# Side-chain requirements of a minibinder against primosomal replication protein N

The target was primosomal replication protein N from unclassified Betaproteobacteria.

Target sequence: MDEENRVVLRGRLIELDILRHTPGGVPILKFRVEHESSQTEGGEIRKVSCEAAGVAFDREAKLLASARLGSMLTIKGFIDRKGRSRHQLVLHAKHIEFETGN

Starting minibinder sequence: SEEELQYSLEDLAERVLTILNRGLKRIMERAEERGNKKAPKTDDEIEDLLDFKQTVKEQKEFVEKRKKRDPNSEIVKRLLEKIDEALEILDQQ

Backbone model:
Amino acid sequence: MDEENRVVLRGRLIELDILRHTPGGVPILKFRVEHESSQTEGGEIRKVSCEAAGVAFDREAKLLASARLGSMLTIKGFIDRKGRSRHQLVLHAKHIEFETGN
Amino acid sequence: SEEELQYSLEDLAERVLTILNRGLKRIMERAEERGNKKAPKTDDEIEDLLDFKQTVKEQKEFVEKRKKRDPNSEIVKRLLEKIDEALEILDQQ
Repeated sequence: MDEENRVVLRGRLIELDILRHTPGGVPILKFRVEHESSQTEGGEIRKVSCEAAGVAFDREAKLLASARLGSMLTIKGFIDRKGRSRHQLVLHAKHIEFETGN
Repeated sequence: SEEELQYSLEDLAERVLTILNRGLKRIMERAEERGNKKAPKTDDEIEDLLDFKQTVKEQKEFVEKRKKRDPNSEIVKRLLEKIDEALEILDQQ
């Protein structure tokens, strides 16, 4: 049973690594997405822009391996630290949907 | 694996060069934000640098594997040159 750590992020693929395999043979792919949106907060509208490092395994890694830089997608997953740093985060993609408009 | 070898040389170059260029830019920008290049790096800077060095080494390993299939490719030759240049820059950080 997974504990609560749920993130949904829409963004554009700005980095795609090469598909690789873990020592156990599991497909793995690293990527980066750029997110831009407008959000209402404190009664004001603000522009939001950020980048998120990502990693995917199995089916999601294979889907990303065939993707093109610049594609828009929505990612559902969870956040963990990247390496030993508690300030660097990575999004673990558990589900991906590419937007229409190929 | 065979899946890793299905990329066109253009696709491989785009992916590798994008990672190299964006990563080098990030590392250099963090150094400039620190202001004094002799000042100690933060733990986050050190980890980012080490992680990026490893990422670049992984690109090198893959491109060297690709060289076995395309030994005379100018694209492969230039990719390896760019990767080595990046590693030299990172070793000086």

All structures and outcomes described here were computed, and none has been tested by experiment.

## The surface around target Asp17 and Ile18

The starting design served as the first template. I19Y replaced an isoleucine on the binder's first helix that rested against target Asp17. The variant was predicted to bind far worse. It could not be placed reliably on the target, perhaps because the longer, rigid tyrosine did not fit the space that isoleucine had occupied.

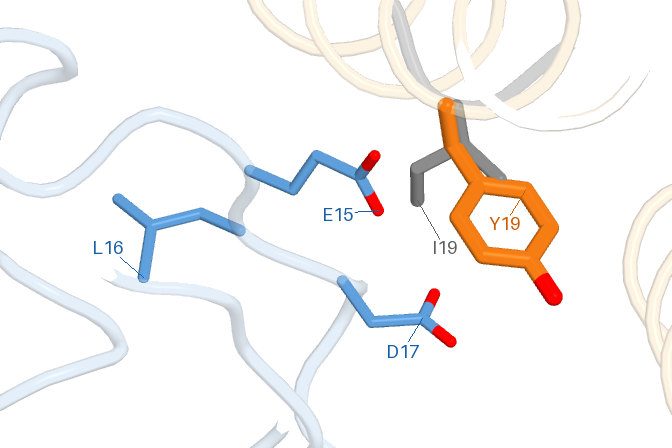
I19Y is overlaid on the template's pose near target Glu15, Leu16 and Asp17, with the old side chain gray, the new one orange and target residues blue. Dashes in these pictures mark polar contacts in a single prediction; a bond that most other predictions lack is treated as absent in the text.

R15V+E47S altered both helices. Binder Arg15 lay against target Leu16 and hydrogen-bonded to the backbone of Asp17, Ala65 and Ala67, while binder Glu47 touched target Ser85 and bonded to its backbone. Predicted binding was far worse, with no dependable arrangement of the complex. Valine's side chain cannot donate hydrogen bonds and serine has little reach, so either mutation could have been responsible.

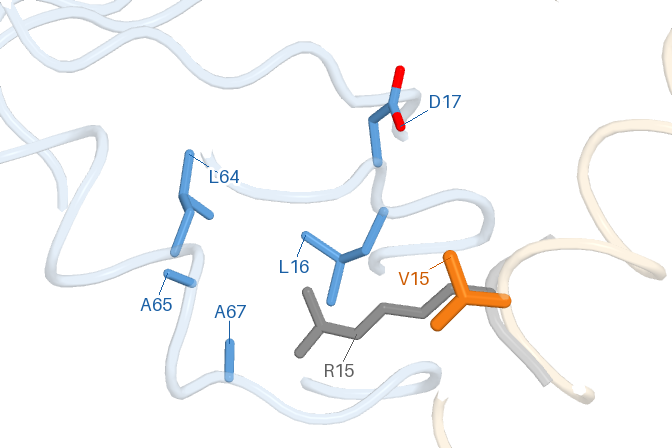
R15V is shown in the template's pose with target Leu16, Asp17, Leu64, Ala65 and Ala67.

On the second helix, E58F replaced a glutamate that sat close to the like charge of target Asp17 and shared a backbone hydrogen bond with target Arg20. This variant was predicted to bind better and became the template. Phe58 settled against target Ile18 and Arg20, suggesting a benefit from exchanging charge repulsion for nonpolar contact. Elsewhere, binder Asp51 gained a salt bridge to target Lys30, and binder Asp44 lost its hydrogen bond to target His87.

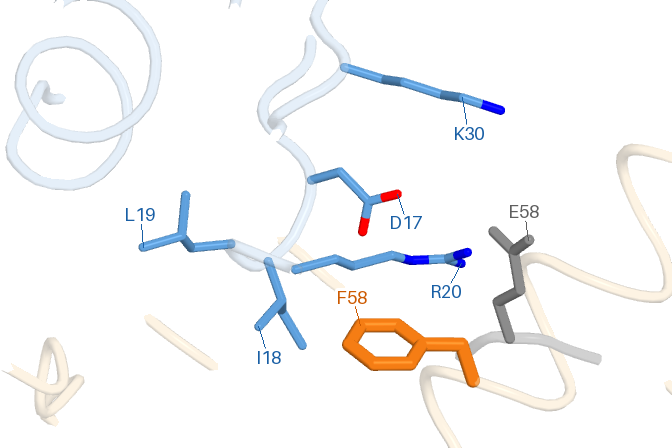
E58F is shown with target Asp17, Ile18, Leu19, Arg20 and Lys30.

F58I+F62V replaced both the new phenylalanine and binder Phe62, which also touched target Ile18 from one helical turn away. The pair was predicted to bind far worse and left the binder's position uncertain. Both replacements were still hydrophobic, which suggested that the size or flat shape of at least one ring mattered.

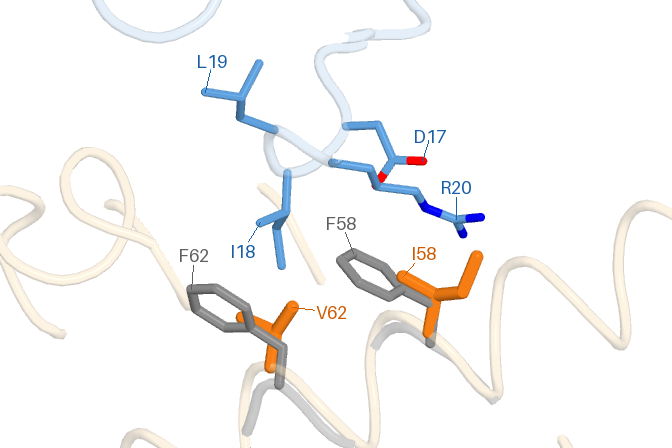
F58I+F62V is superimposed on the template beside target Asp17, Ile18, Leu19 and Arg20.

R30L+F62D combined a change at binder Arg30, which only grazed target Gln88, with another replacement of the Phe62 ring beside target Ile18. Modelled binding was much worse, and no trustworthy complex emerged. A carboxylate would be a poor partner for isoleucine, although the loss of Arg30 may also have contributed.

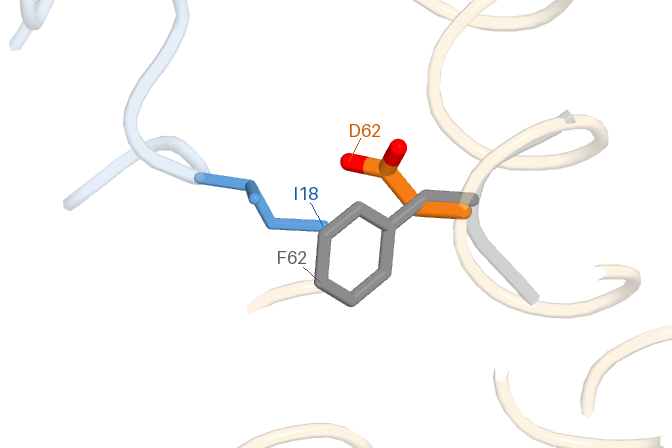
F62D is laid onto the template's pose next to target Ile18.

## The target loop from Lys82 to Gln88

D48K reversed the charge of a second-helix aspartate that made only marginal contact with target Gln88. The variant was predicted to bind far worse, and its contacts could not be established. So light a contact did not explain the loss, but a new positive charge may have been unfavorable near target Lys82.

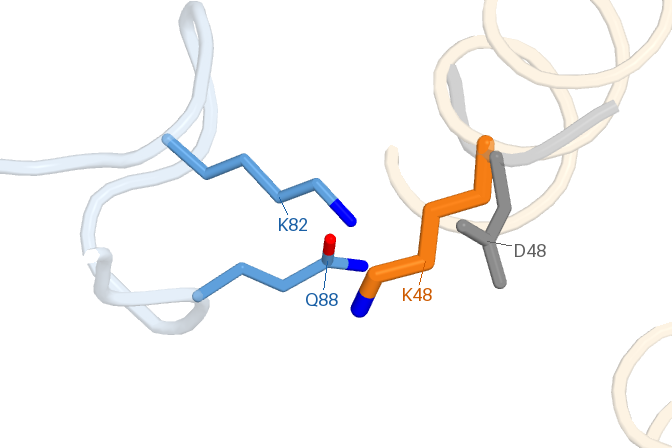
D48K is shown in the template's pose with target Lys82 and Gln88.

E47D kept the charge of binder Glu47 while shortening it by one methylene group. In the template, this glutamate lay along target Gly83 and Arg84 and hydrogen-bonded to the backbone of Arg84 and Ser85. The prediction was for far worse binding, without a well-defined complex. Backbone hydrogen bonds demand precise geometry, and aspartate probably fell short of the loop.

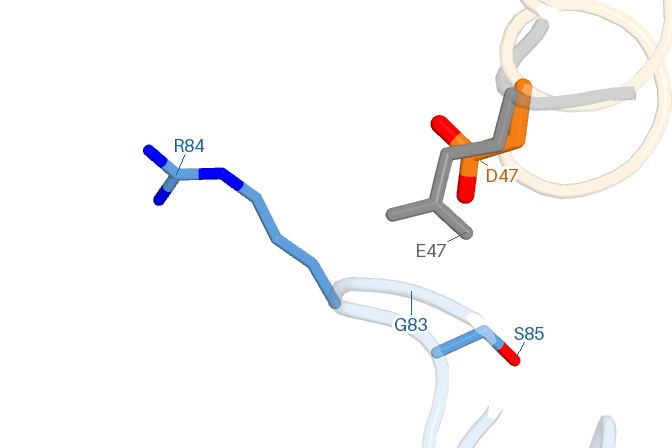
E47D is overlaid on the template beside target Gly83, Arg84 and Ser85.

## The target segment from Ile14 to Arg20 and its surroundings

L12A+R22V shortened two side chains of the first helix. Binder Leu12 touched target Ile18, while binder Arg22 lay across target Ile14 and Glu15 and formed salt bridges with Glu15 and Glu51, close to the like charge of target Arg32. This variant was predicted to bind far worse and had no reliable placement. Lost salt bridges were a plausible cause, though their effect could not be separated from that of the smaller residue at position 12.

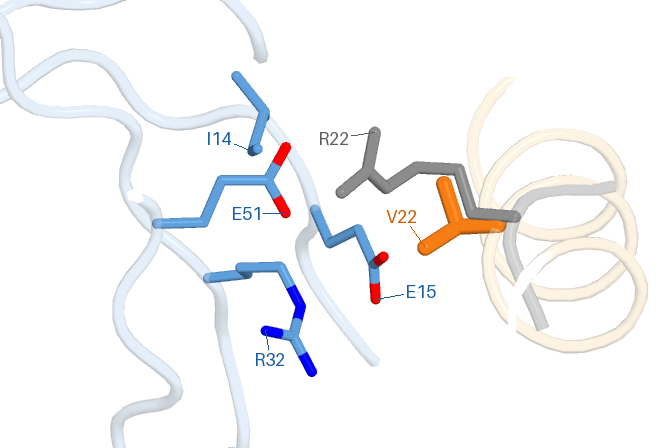
R22V is shown in the template's pose with target Ile14, Glu15, Arg32 and Glu51.

L5R+F58L changed a binder loop leucine that brushed target Ala65, together with the ring contacting target Ile18 and Arg20. Binding was expected to be far worse, and the interface was unresolved. Leucine may have covered this surface less well than phenylalanine, but the added charge at position 5 remained another explanation.

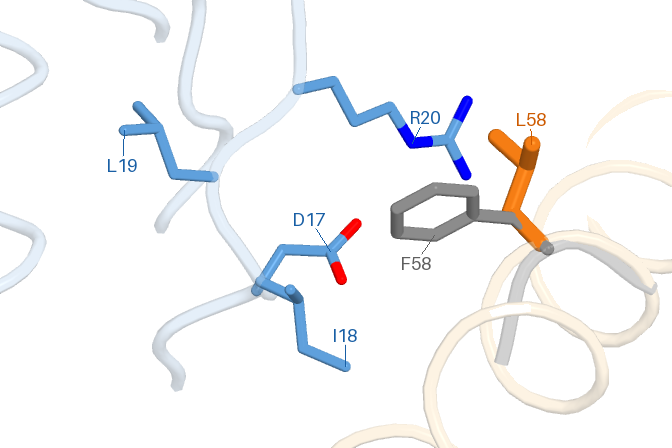
F58L is superimposed on the template near target Asp17, Ile18, Leu19 and Arg20.

R15Q+D51Q neutralized binder Arg15, with its hydrogen bonds to the target backbone, and binder Asp51, which paired with target Lys30. Together they were predicted to bind far worse, yielding no credible binding geometry. Glutamine can form hydrogen bonds, but it lacks arginine's reach and cannot make a salt bridge, so both sites may have suffered.

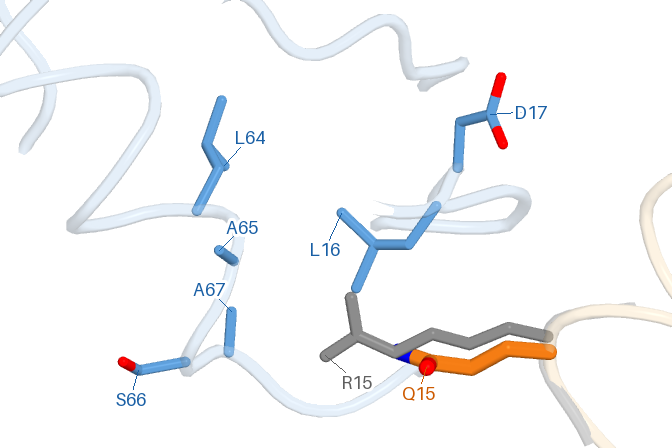
R15Q is laid onto the template's pose among target Leu16, Asp17, Leu64, Ala65, Ser66 and Ala67.

R22D reversed the charge of the binder arginine that bridged target Glu15 and Glu51. The single mutation made predicted binding far worse and the binder's placement doubtful. Aspartate would face acidic partners, and any attraction to target Arg32 apparently failed to compensate.

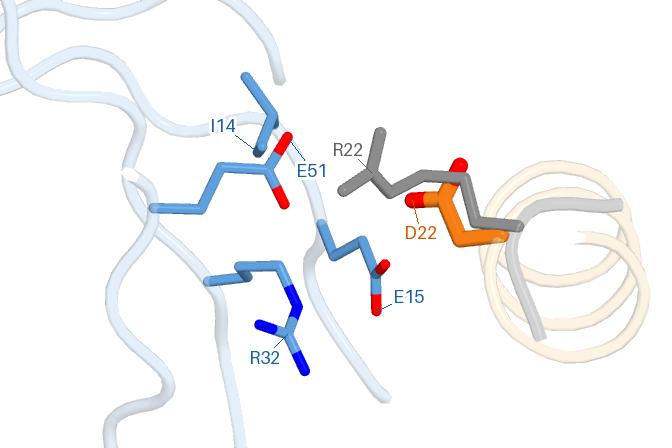
R22D is overlaid on the template with target Ile14, Glu15, Arg32 and Glu51.

R15A+V16I truncated the binder arginine that reached the backbone of target Asp17, Ala65 and Ala67, and enlarged binder Val16, which scarcely met target Ile18. The variant was predicted to bind much worse, and no new contacts could be assigned. Every replacement of Arg15 had fared poorly, consistent with an anchoring role, although each had been accompanied by a second mutation.

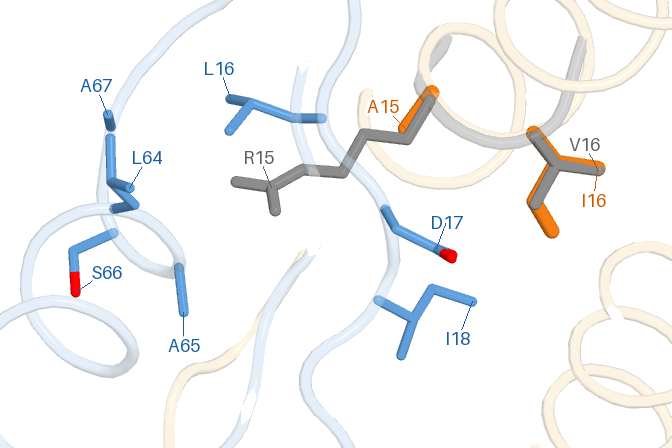
R15A+V16I is shown in the template's pose with target Leu16, Asp17, Ile18 and Leu64 through Ala67.

L12H+Q54M replaced the binder leucine beside target Ile18 and a second-helix glutamine in slight contact with target Arg20. Computed binding was far worse, with no clear orientation for the binder. A polar imidazole may have suited the surroundings of Ile18 poorly, but the methionine's share was unknown.

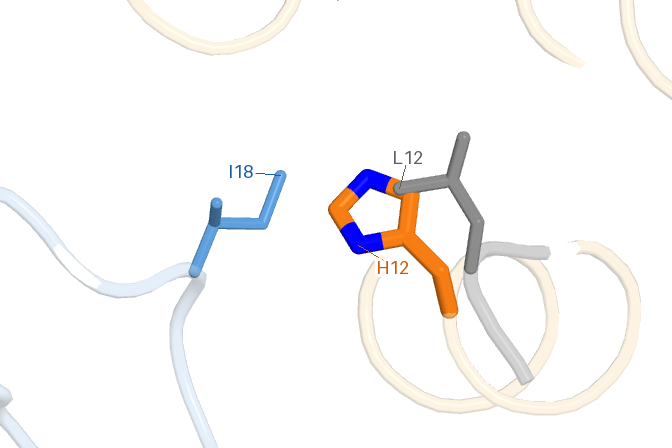
L12H is superimposed on the template beside target Ile18.

## The rim at target Gln88 and Leu69 and the surface between

R30M replaced only the first-helix arginine that skimmed target Gln88. It was predicted to bind far worse and gave no dependable complex. The template's contacts did not account for this. The result also cautioned against attributing the earlier R30L+F62D outcome to position 62 alone.

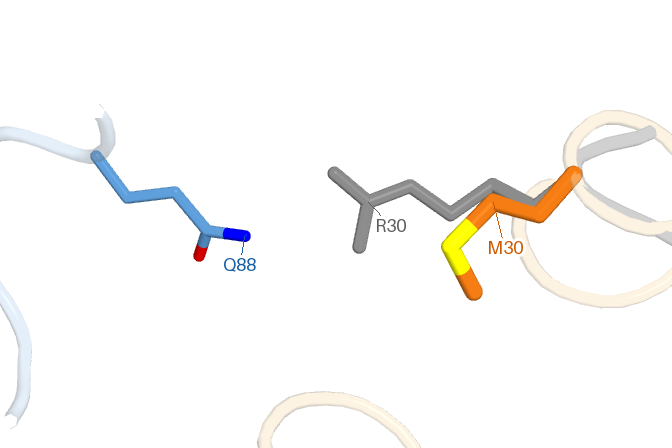
R30M is laid onto the template's pose near target Gln88.

R22F+F58Y put a ring in place of the binder arginine paired with target Glu15 and Glu51, and added a hydroxyl to the binder ring against target Ile18 and Arg20. Far worse binding was predicted, and the interface could not be defined. Like valine and aspartate, phenylalanine at position 22 could not keep those salt bridges. That offered a common explanation, while leaving the effect of Tyr58 undetermined.

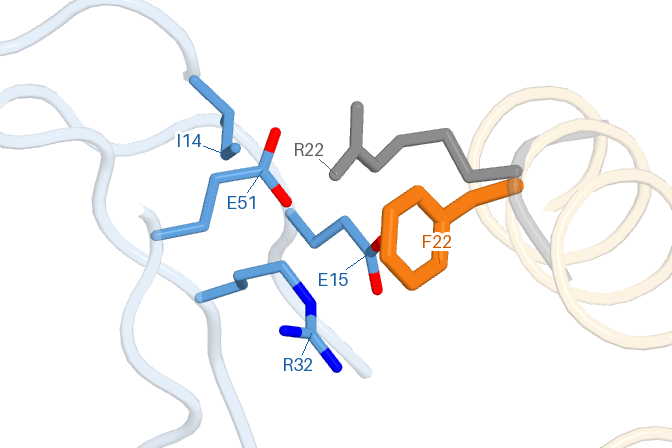
R22F is shown in the template's pose beside target Ile14, Glu15, Arg32 and Glu51.

E14H+V16L changed binder Glu14, which leaned on target Leu69, and binder Val16, at the fringe of target Ile18. The variant was predicted to bind better, and both mutations joined E58F in the template. His14 kept the contact with Leu69, while binder Leu16 only grazed target Asp17 and Ile18.

Larger changes appeared elsewhere. Binder Ile19 gained contact with target Glu15, and binder Arg26 formed a salt bridge to that glutamate and came to rest against target Arg32. Binder Leu12 lost its contact with target Ile18, and binder Gln59 its hydrogen bond to target Asp17. The mutations may therefore have acted indirectly, by adjusting how the first helix sat on the target.

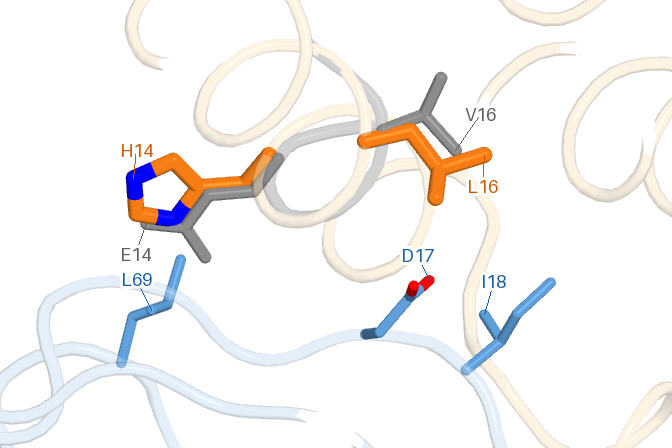
E14H+V16L is shown with target Asp17, Ile18 and Leu69.

F58W enlarged the binder ring that lay against target Ile18 and Arg20. Predicted binding was essentially unchanged, so the template kept Phe58. Trp58 retained the contact with Arg20 but not that with Ile18, suggesting that the site could accommodate a larger aromatic group without profiting from it.

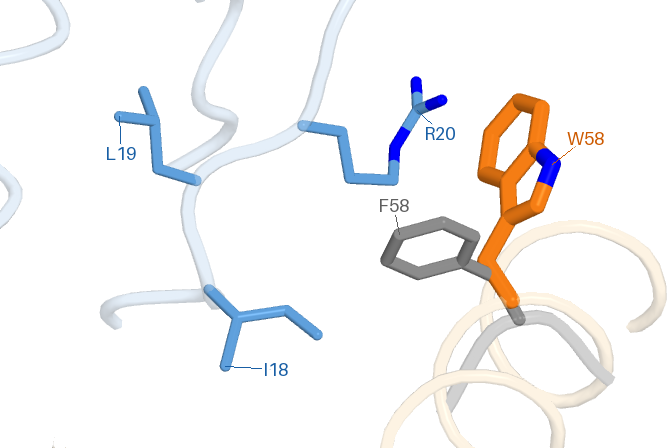
F58W is shown with target Ile18, Leu19 and Arg20.

L16V restored valine in place of the binder leucine that lightly touched target Asp17 and Ile18, leaving His14 in place. The reversion was predicted to bind far worse, and the binder could no longer be positioned with confidence. Leucine thus mattered alongside His14, although valine had been tolerated with Glu14. Its sparse target contacts did not explain this, but leucine's greater helix propensity or its packing within the binder might.

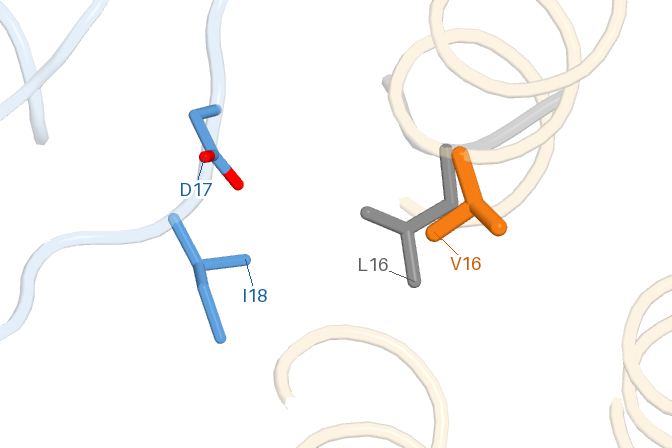
L16V is overlaid on the template near target Asp17 and Ile18.

## The interface as a whole

The best design carried E14H+V16L+E58F. It was predicted to bind far better than the starting design, and its interface was modelled with confidence.

Final sequence: SEEELQYSLEDLAHRLLTILNRGLKRIMERAEERGNKKAPKTDDEIEDLLDFKQTVKFQKEFVEKRKKRDPNSEIVKRLLEKIDEALEILDQQ

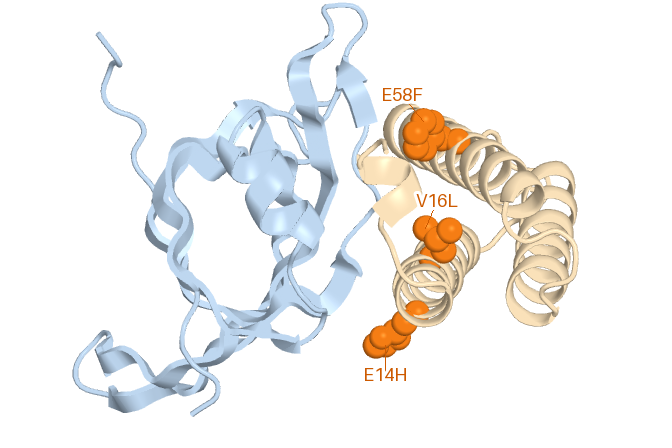
The final complex is shown with the target pale blue, the binder pale orange and the side chains of E14H+V16L+E58F as orange spheres.

The predictions favored aromatic side chains around target Ile18, supplied by binder Tyr7, Phe58 and Phe62, with Tyr7 also hydrogen-bonding to the backbone of target Leu19. The evidence was clearest at position 58, where phenylalanine improved on glutamate and tryptophan did about as well as phenylalanine.

On the first helix, they favored long basic side chains: Arg15 reaching the target backbone, Arg22 pairing with target Glu15 and Glu51, and Arg26 joining it at Glu15. Isoleucine was preferred to tyrosine at binder position 19, and His14, against target Leu69, was favored in combination with binder Leu16.

On the second helix, the favored design presented acids to the target's Lys82 to Gln88 loop. Binder Asp44 hydrogen-bonded to target Ser85 and His87, Glu47 to the loop backbone, and Asp48 to target Gln88, while binder Asp51 bridged target Lys30 and Lys82.

The computed outcomes argued most directly against reversing the charge at binder positions 22 or 48, shortening Glu47, replacing Arg30 with methionine, and pairing Val16 with His14. Replacing Arg15 or removing the rings at positions 58 and 62 also appeared unfavorable, although that evidence came only from combined mutations.